# Substitutions in a nanobody directed at a UPF0175 family protein

Target, a UPF0175 family protein from Chloroflexota: MLNRTPEELSRDLRLYAALMLFWLGKLSSGAAAEMAGVPRVMFLDLCDEYGIPVSQITPAELRAEVTG

Starting nanobody (VHH): DVQLVESGGGLVQPGGSLRLSCAASESILGGHSYAWYRQGPGEQRELVAVISGRLRTYYADSVKGRFTISRDNAKNMVYLLMSNLRPEDTAVYYCNRLIGGPWGQGTQVTVSS

Structure prediction before any mutation:
């Protein structure tokens, strides 16, 4: 029997969403890490775990850093 | 299907130390991130420590400097070394992947004089 609360499931979904939105170029790595609730360096390690490129800056990520 | 079994809990006096162990059934290998969580009486389960596949670590502020997470991929083990334990550290401790993964039974840590 799974022993999960709705809050635990919500956290997992937020992490997956952050990874997907970063992969699609919809969020900067900093914004995605904030959504995920983890430090940016930890988020980048998660990206490596899931095979998401972290050595490239997307145009959206670059624009977000300039305006922020 | 990954199963995680926690052990090493017990009764300890304030200021004491324990090492918790987490044995994975078959698929800890590779770059997965693992974490320790704890749940005190009447509380929600909270994240305590994380170790990434690249061995980067992260700790909740309440345990930083006192707890150390580590892993031994060859043995499919994740550890939590707890030092200078306090009564507020009393909880059931669980290990799991940082994202997803089924919960095990946990291991009880009780800190009281």
């Amino acid at each position: 029997m799974l022993n999960r609360t709705p809050e635990e499931l919500s956290r997992d979904l937020r992490l997956y969403a952050a990874l997907m939105l970063f992969w699609l170029g919809k969020l900067s790595s900093g914004a995605a890490a904030e959504m995920a609730g983890v430090p940016r360096v930890m988020f980048l390690d998660l990206c490596d775990e899931y095979g998401i490129p972290v050595s490239q800056i997307t145009p959206a990520e670059l624009r977000a850093e300039v305006t922020g | 299907d990954v199963q995680l079994v926690e052990s090493g809990g017990g009764l300890v006096q304030p200021g004491g130390s324990l090492r918790l162990s987490c044995a994975a059934s078959e698929s800890i290998l590779g770059g997965h991130s693992y974490a320790w969580y704890r749940q005190g009486p009447g509380e929600q389960r909270e994240l305590v420590a994380v170790i990434s596949g690249r061995l980067r670590t992260y700790y909740a502020d309440s345990v930083k400097g006192r707890f150390t997470i580590s892993r031994d991929n060859a043995k499919n083990m994740v550890y939590l070394l707890m030092s200078n334990l306090r009564p507020e550290d009393t909880a059931v401790y669980y290990c799991n992947r940082l994202i997803g993964g089924p919960w095990g039974q946990g291991t009880q840590v009780t800190v009281s004089s």

The site was largely helical. It included the target's acidic Glu8, Asp12, Asp45, Asp48 and Glu49, its basic Arg11, and nonpolar surface from its Leu15, Tyr16, Val38, Pro39, Val41, Met42 and Leu46. All structures and binding effects described here were computed, and none was measured at the bench.

Numbering runs sequentially along each chain and follows no antibody scheme. Substitutions are always in the nanobody. Each mutant was compared with the parent sequence, the best design up to that point.

## 1. p.Arg56Ser

In CDR2, Arg56 lay against target Val41 and formed a salt bridge with target Asp45. Replacing it with serine was expected to leave affinity about the same, so the parent sequence was kept. Ser56 hydrogen-bonded to Asp45, suggesting that a small neutral donor could stand in for the charge.

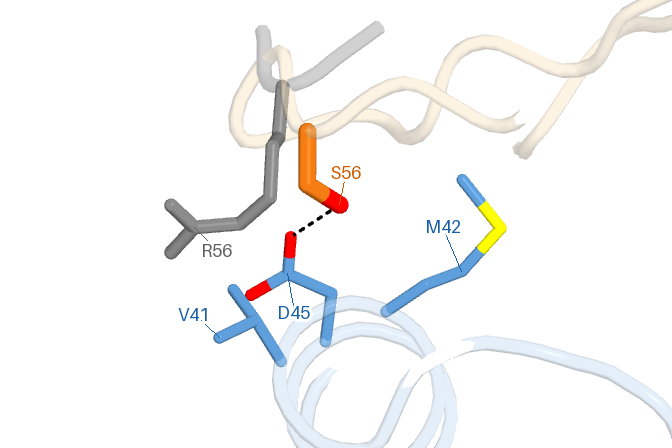
The p.Arg56Ser substitution beside target Val41, Met42 and Asp45, with the old side chain gray, the new one orange and target residues blue. These views use one predicted model apiece and draw its polar contacts as dashes; some don't hold up in repeat predictions, and the text doesn't count them.

## 2. p.Gly31Asn, p.Ser33Gly, p.Tyr58Arg and p.Gly100Glu

In CDR1, Gly31 grazed target Glu49 and Ser33 hydrogen-bonded to it. Tyr58 in CDR2 rested on target Pro39, while the Gly100 backbone in CDR3 bonded to target Asp12. The combination was expected to reduce affinity and was dropped. No reliable binding mode emerged. Losing the serine hydroxyl or placing glutamate near Asp12 could have contributed.

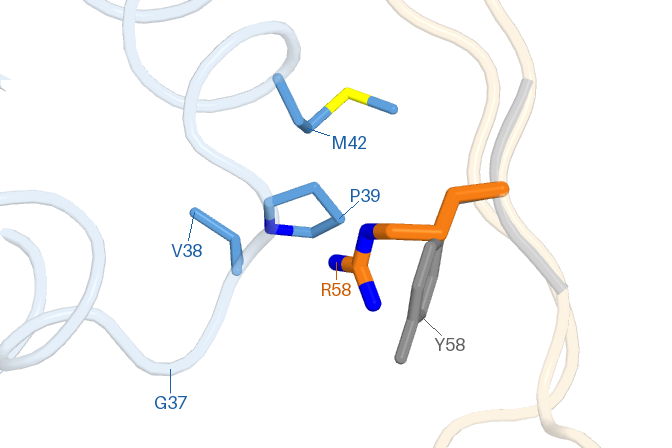
The p.Tyr58Arg substitution, overlaid on the parent's pose, near target Val38, Pro39 and Met42.

## 3. p.Ser33His, p.Arg54Ser, p.Thr57Arg and p.Tyr58Phe

Ser33 bonded to target Glu49. In CDR2, Arg54 paired with target Asp48, Thr57 brushed target Met42, and Tyr58 contacted target Pro39. Reduced affinity was expected, and the parent sequence stood. The model could not place this mutant with confidence. Disturbing two polar contacts at once was a plausible cause.

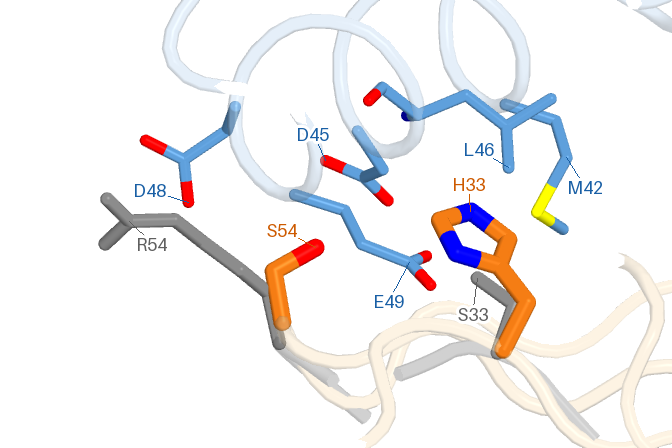
The p.Ser33His and p.Arg54Ser substitutions, overlaid on the parent's pose, near target Asp45, Asp48 and Glu49.

## 4. p.Gly53Ser, p.Arg56Ser, p.Tyr58Leu and p.Leu98Tyr

Gly53 in CDR2 had no persistent contact, Arg56 met target Val41 and Asp45, and Tyr58 met target Pro39. Leu98 in CDR3 leaned on target Leu46 and bonded through its backbone to target Arg11. These substitutions were expected to enhance affinity greatly, and all four entered the parent sequence.

Leu58 now spanned target Val38, Pro39 and Met42, and Tyr98 lay against Arg11 and Leu46. Ser56 contacted Met42 and bonded to Asp45, while Ser53 just reached target Glu49. Nanobody framework Leu47 also met Arg11, although nanobody His32 and Tyr37 lost hydrogen bonds. Broader nonpolar packing probably helped, but no single substitution could be credited.

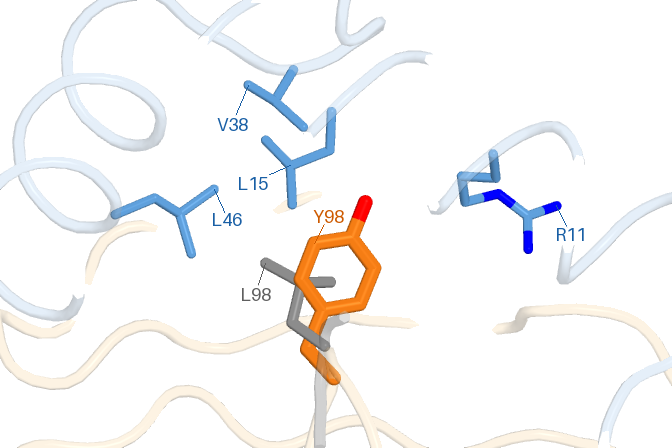
The p.Leu98Tyr substitution among target Arg11, Leu15, Val38 and Leu46.

## 5. p.Arg54Leu

Arg54 lay along target Asp45 and Asp48, forming a salt bridge with the latter. Leucine was expected to reduce affinity and was not adopted. It touched both aspartates but could not pair with either. The charge therefore seemed to matter, even though nanobody Ser53 gained hydrogen bonds to target Glu49.

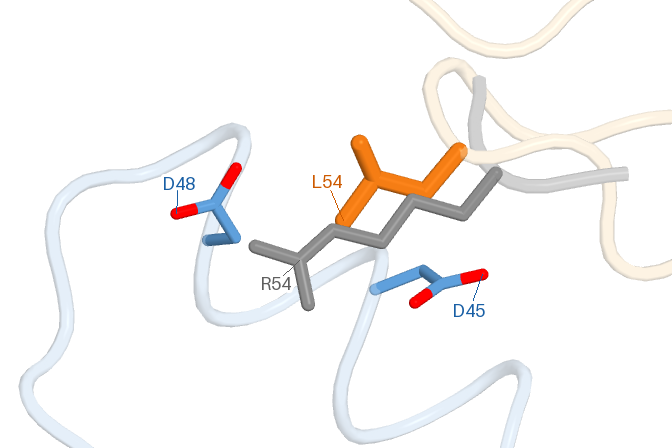
The p.Arg54Leu substitution beside target Asp45 and Asp48.

## 6. p.Ser33Asp, p.Arg54Leu, p.Ser56Arg and p.Tyr98Leu

Ser33, Arg54 and Ser56 engaged target Glu49, Asp48 and Asp45, respectively, and Tyr98 contacted target Arg11 and Leu46. A large reduction in affinity was expected, so the mutant was set aside. Its orientation on the target was uncertain. It repeated the unfavorable leucine at 54, and Asp33 may also have repelled Glu49.

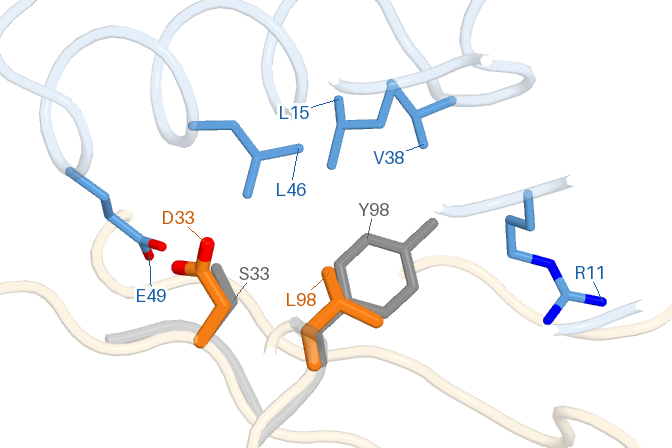
The p.Tyr98Leu and p.Ser33Asp substitutions, overlaid on the parent's pose, near target Arg11, Leu46 and Glu49.

## 7. p.Ser56Asn

Ser56 sat against target Met42 and bonded to target Asp45. With asparagine, expected affinity fell, and serine was retained. Asn56 kept the hydrogen bond but contacted target Val41 instead of Met42, and nanobody Leu47 left target Arg11. The larger amide may have shifted the fit, which new contacts elsewhere did not offset.

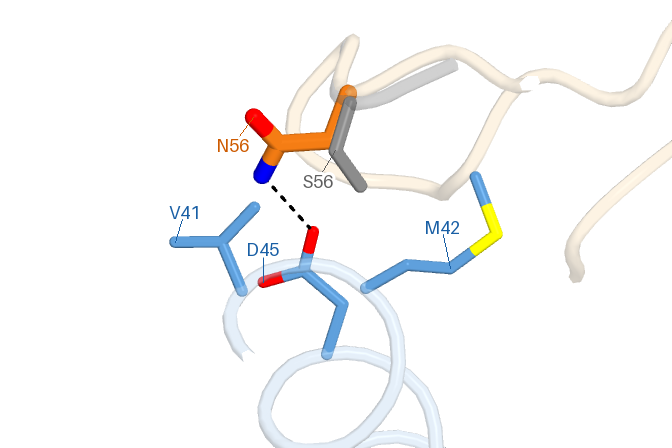
The p.Ser56Asn substitution near target Val41, Met42 and Asp45.

## 8. p.Thr57Val

Thr57 only skimmed target Pro39 and Met42. Valine made no appreciable difference to expected affinity and was not carried forward. The similarly shaped Val57 made the same marginal contacts, so the threonine hydroxyl appeared dispensable.

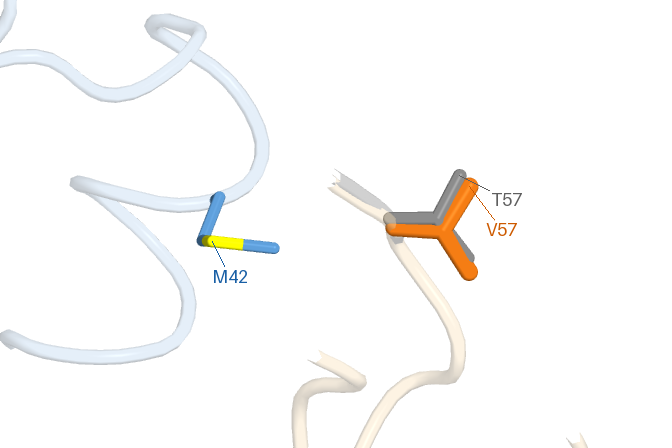
The p.Thr57Val substitution near target Met42.

## 9. p.Leu58Phe

Leu58 covered target Val38, Pro39 and Met42. Phenylalanine was expected to reduce affinity, leaving the parent sequence in place. Phe58 lost Val38, although nanobody Ser53 again bonded to target Glu49. A flat ring probably matched this patch less well than a branched aliphatic chain.

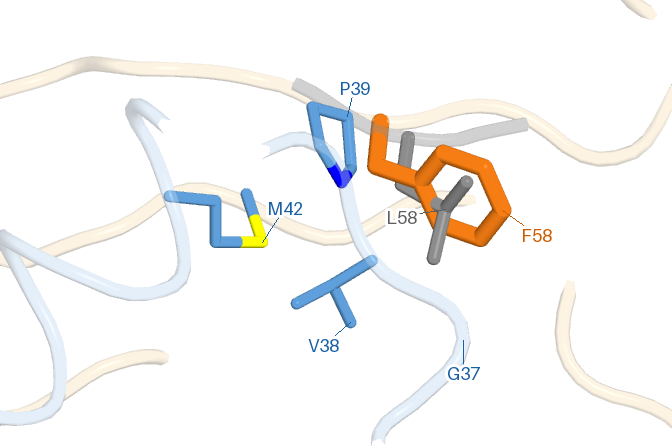
The p.Leu58Phe substitution against target Val38, Pro39 and Met42.

## 10. p.Ile99Met

In CDR3, Ile99 nestled against target Leu15, Tyr16 and Tyr50. Expected affinity was essentially unchanged with methionine, and isoleucine stayed. Met99 traded Tyr50 for target Asp12, and the bonds from nanobody Ser53 to target Glu49 reappeared. The site seemed to tolerate more than one nonpolar shape.

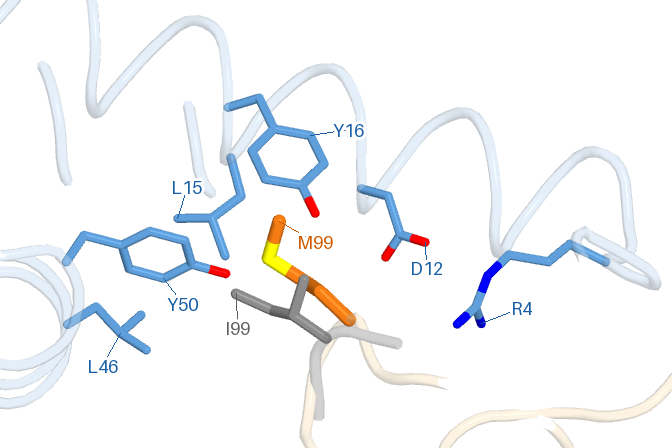
The p.Ile99Met substitution among target Asp12, Leu15, Tyr16 and Tyr50.

## 11. p.Ser52Arg, p.Ser56Asp, p.Leu58Val and p.Tyr98Phe

Ser52 in CDR2 and Ser56 both bonded to target Asp45. Leu58 covered the patch around target Pro39, and Tyr98 met target Arg11 and Leu46. This mutant was expected to reduce affinity sharply and was discarded. No dependable complex was obtained. Crowding by Arg52 or repulsion between Asp56 and Asp45 were possible causes.

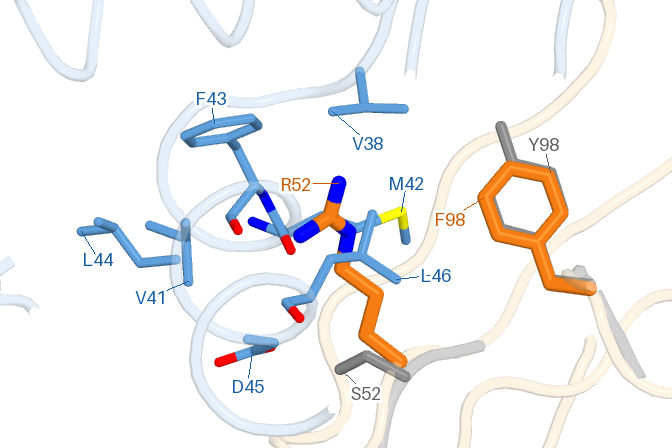
The p.Tyr98Phe and p.Ser52Arg substitutions, overlaid on the parent's pose, near target Met42, Asp45 and Leu46.

## 12. p.Ser33Met, p.Ser56Tyr, p.Tyr98Arg and p.Ile99Val

The two serines bonded to target Glu49 and Asp45. Tyr98 contacted target Arg11 and Leu46, and Ile99 target Leu15, Tyr16 and Tyr50. Expected affinity dropped steeply, and none of the substitutions was kept. The binding geometry remained unresolved. Bulk replacing the serines, or a positive charge beside Arg11, might have been responsible.

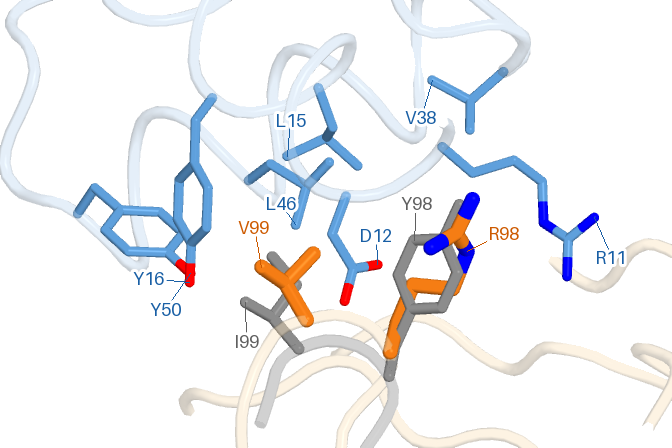
The p.Tyr98Arg and p.Ile99Val substitutions near target Arg11, Leu15, Tyr16 and Leu46.

## 13. p.Thr57Asp

Thr57 lay at the fringe of target Pro39 and Met42. Aspartate was expected to reduce affinity severely and was rejected. The model found no convincing placement, and threonine's faint contacts did not explain so large an effect. Since valine was tolerated, the cause may have been added negative charge near an acidic target, or the loss of a β-branched residue supporting CDR2.

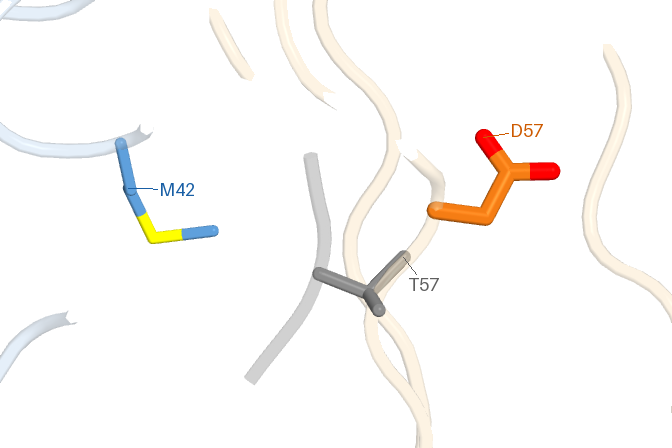
The p.Thr57Asp substitution near target Met42.

## 14. p.Ile99Val

Ile99 contacted target Leu15, Tyr16 and Tyr50. Valine, one carbon smaller, was expected to enhance affinity, and it joined the parent sequence. Val99 rested on target Asp12 and Tyr16, while nanobody Ser53 bonded to target Glu49. Those bonds had also appeared in mutants that did not improve, so the contacts alone did not explain the gain. The compact side chain may have let CDR3 seat more easily.

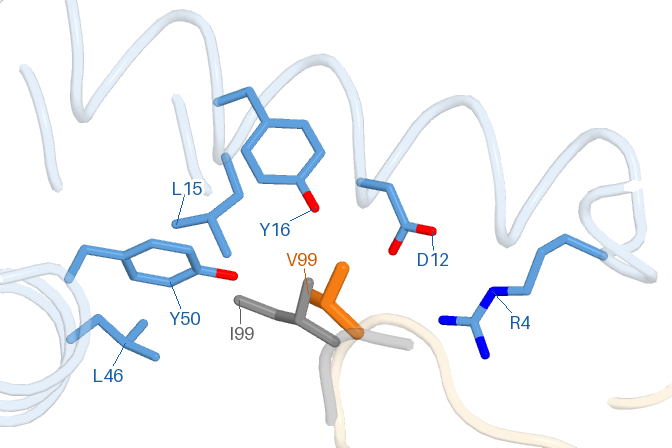
The p.Ile99Val substitution among target Asp12, Leu15, Tyr16 and Tyr50.

## 15. p.Ser52His

Ser52 sat against target Asp45 and hydrogen-bonded to it. For histidine, the expectation was greatly reduced affinity, so serine remained. His52 bonded to the Asp45 backbone and target Glu49 and touched target Leu46, but nanobody Ser53 lost its hold on Glu49. Despite its extra contacts, the ring probably crowded a space suited to serine.

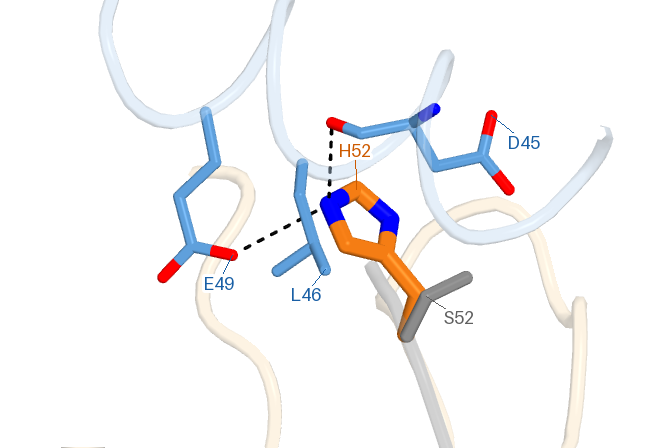
The p.Ser52His substitution beside target Asp45, Leu46 and Glu49.

## 16. p.Ser33Asn, p.Ser53Asn, p.Leu58Trp and p.Arg97Ala

Ser33 and Ser53 both bonded to target Glu49, and Leu58 covered target Val38, Pro39 and Met42. Arg97 in CDR3 had no lasting contact in this parent. Together the substitutions were expected to reduce affinity markedly and were abandoned. No trustworthy arrangement was found. Enlarging both serines or fitting tryptophan onto the small nonpolar patch may have interfered.

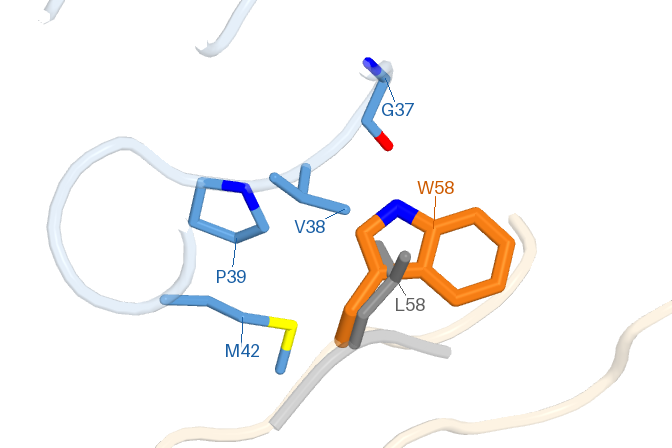
The p.Leu58Trp substitution near target Val38, Pro39 and Met42.

## 17. p.Gly31Ser, p.His32Thr, p.Ser56Asn and p.Leu58Phe

Gly31 and His32 in CDR1 grazed target Glu49. Ser56 met target Met42 and Asp45, and Leu58 target Val38, Pro39 and Met42. Much lower affinity was expected, and the parent sequence was retained. The new CDR1 residues still scarcely reached Glu49. Asn56 moved from Met42 to target Val41, and Phe58 kept only Pro39. Each of these two had been unfavorable alone, so their penalties may have accumulated.

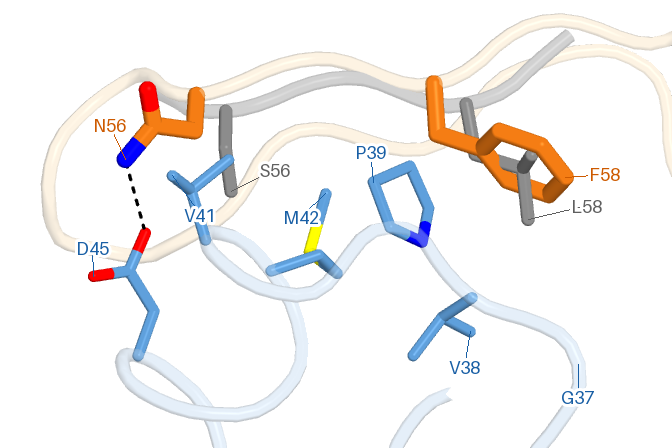
The p.Leu58Phe and p.Ser56Asn substitutions near target Pro39, Val41, Met42 and Asp45.

## The final design and what the target favored

The best design was mutant 14, carrying p.Gly53Ser, p.Arg56Ser, p.Tyr58Leu, p.Leu98Tyr and p.Ile99Val. Its expected affinity was far above that of the starting nanobody, although the interface was predicted with only moderate confidence.

Final nanobody: DVQLVESGGGLVQPGGSLRLSCAASESILGGHSYAWYRQGPGEQRELVAVISSRLSTLYADSVKGRFTISRDNAKNMVYLLMSNLRPEDTAVYYCNRYVGGPWGQGTQVTVSS

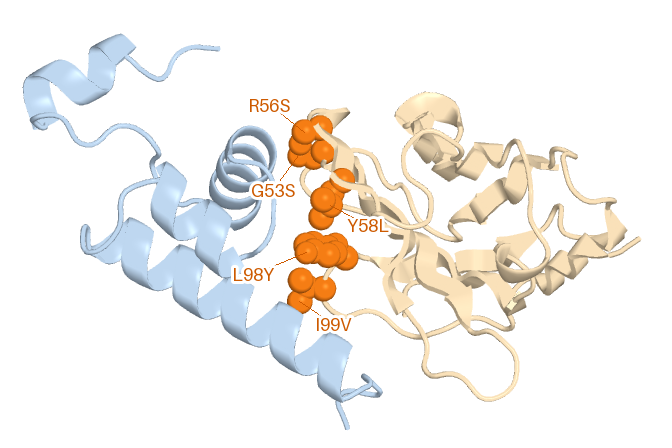
The final complex, with the target pale blue, the nanobody pale orange and side chains that differ from the start as orange spheres.

Along the target's acidic helix, the predictions favored small hydrogen-bond donors: nanobody Ser52 and Ser56 for Asp45, and Ser33 and Ser53 for Glu49. They also favored a positive charge at nanobody position 54, opposite Asp48.

For nonpolar packing, they favored branched Leu58 on target Val38, Pro39 and Met42, aromatic Tyr98 on target Arg11, Leu15 and Leu46, and compact Val99 on target Asp12 and Tyr16. Positions 33, 53 and 98 were changed only in combinations, so their preferences were less certain. Nanobody Val50 added contact with Met42, and framework Arg45, Leu47 and Trp103 engaged the target's N-terminal region, but none of these was varied.

The predictions argued against histidine at nanobody position 52, leucine at 54, asparagine at 56, aspartate at 57 and phenylalanine at 58. More tentatively, they disfavored adding negative charge near the target's carboxylates or bulk where a serine already fitted.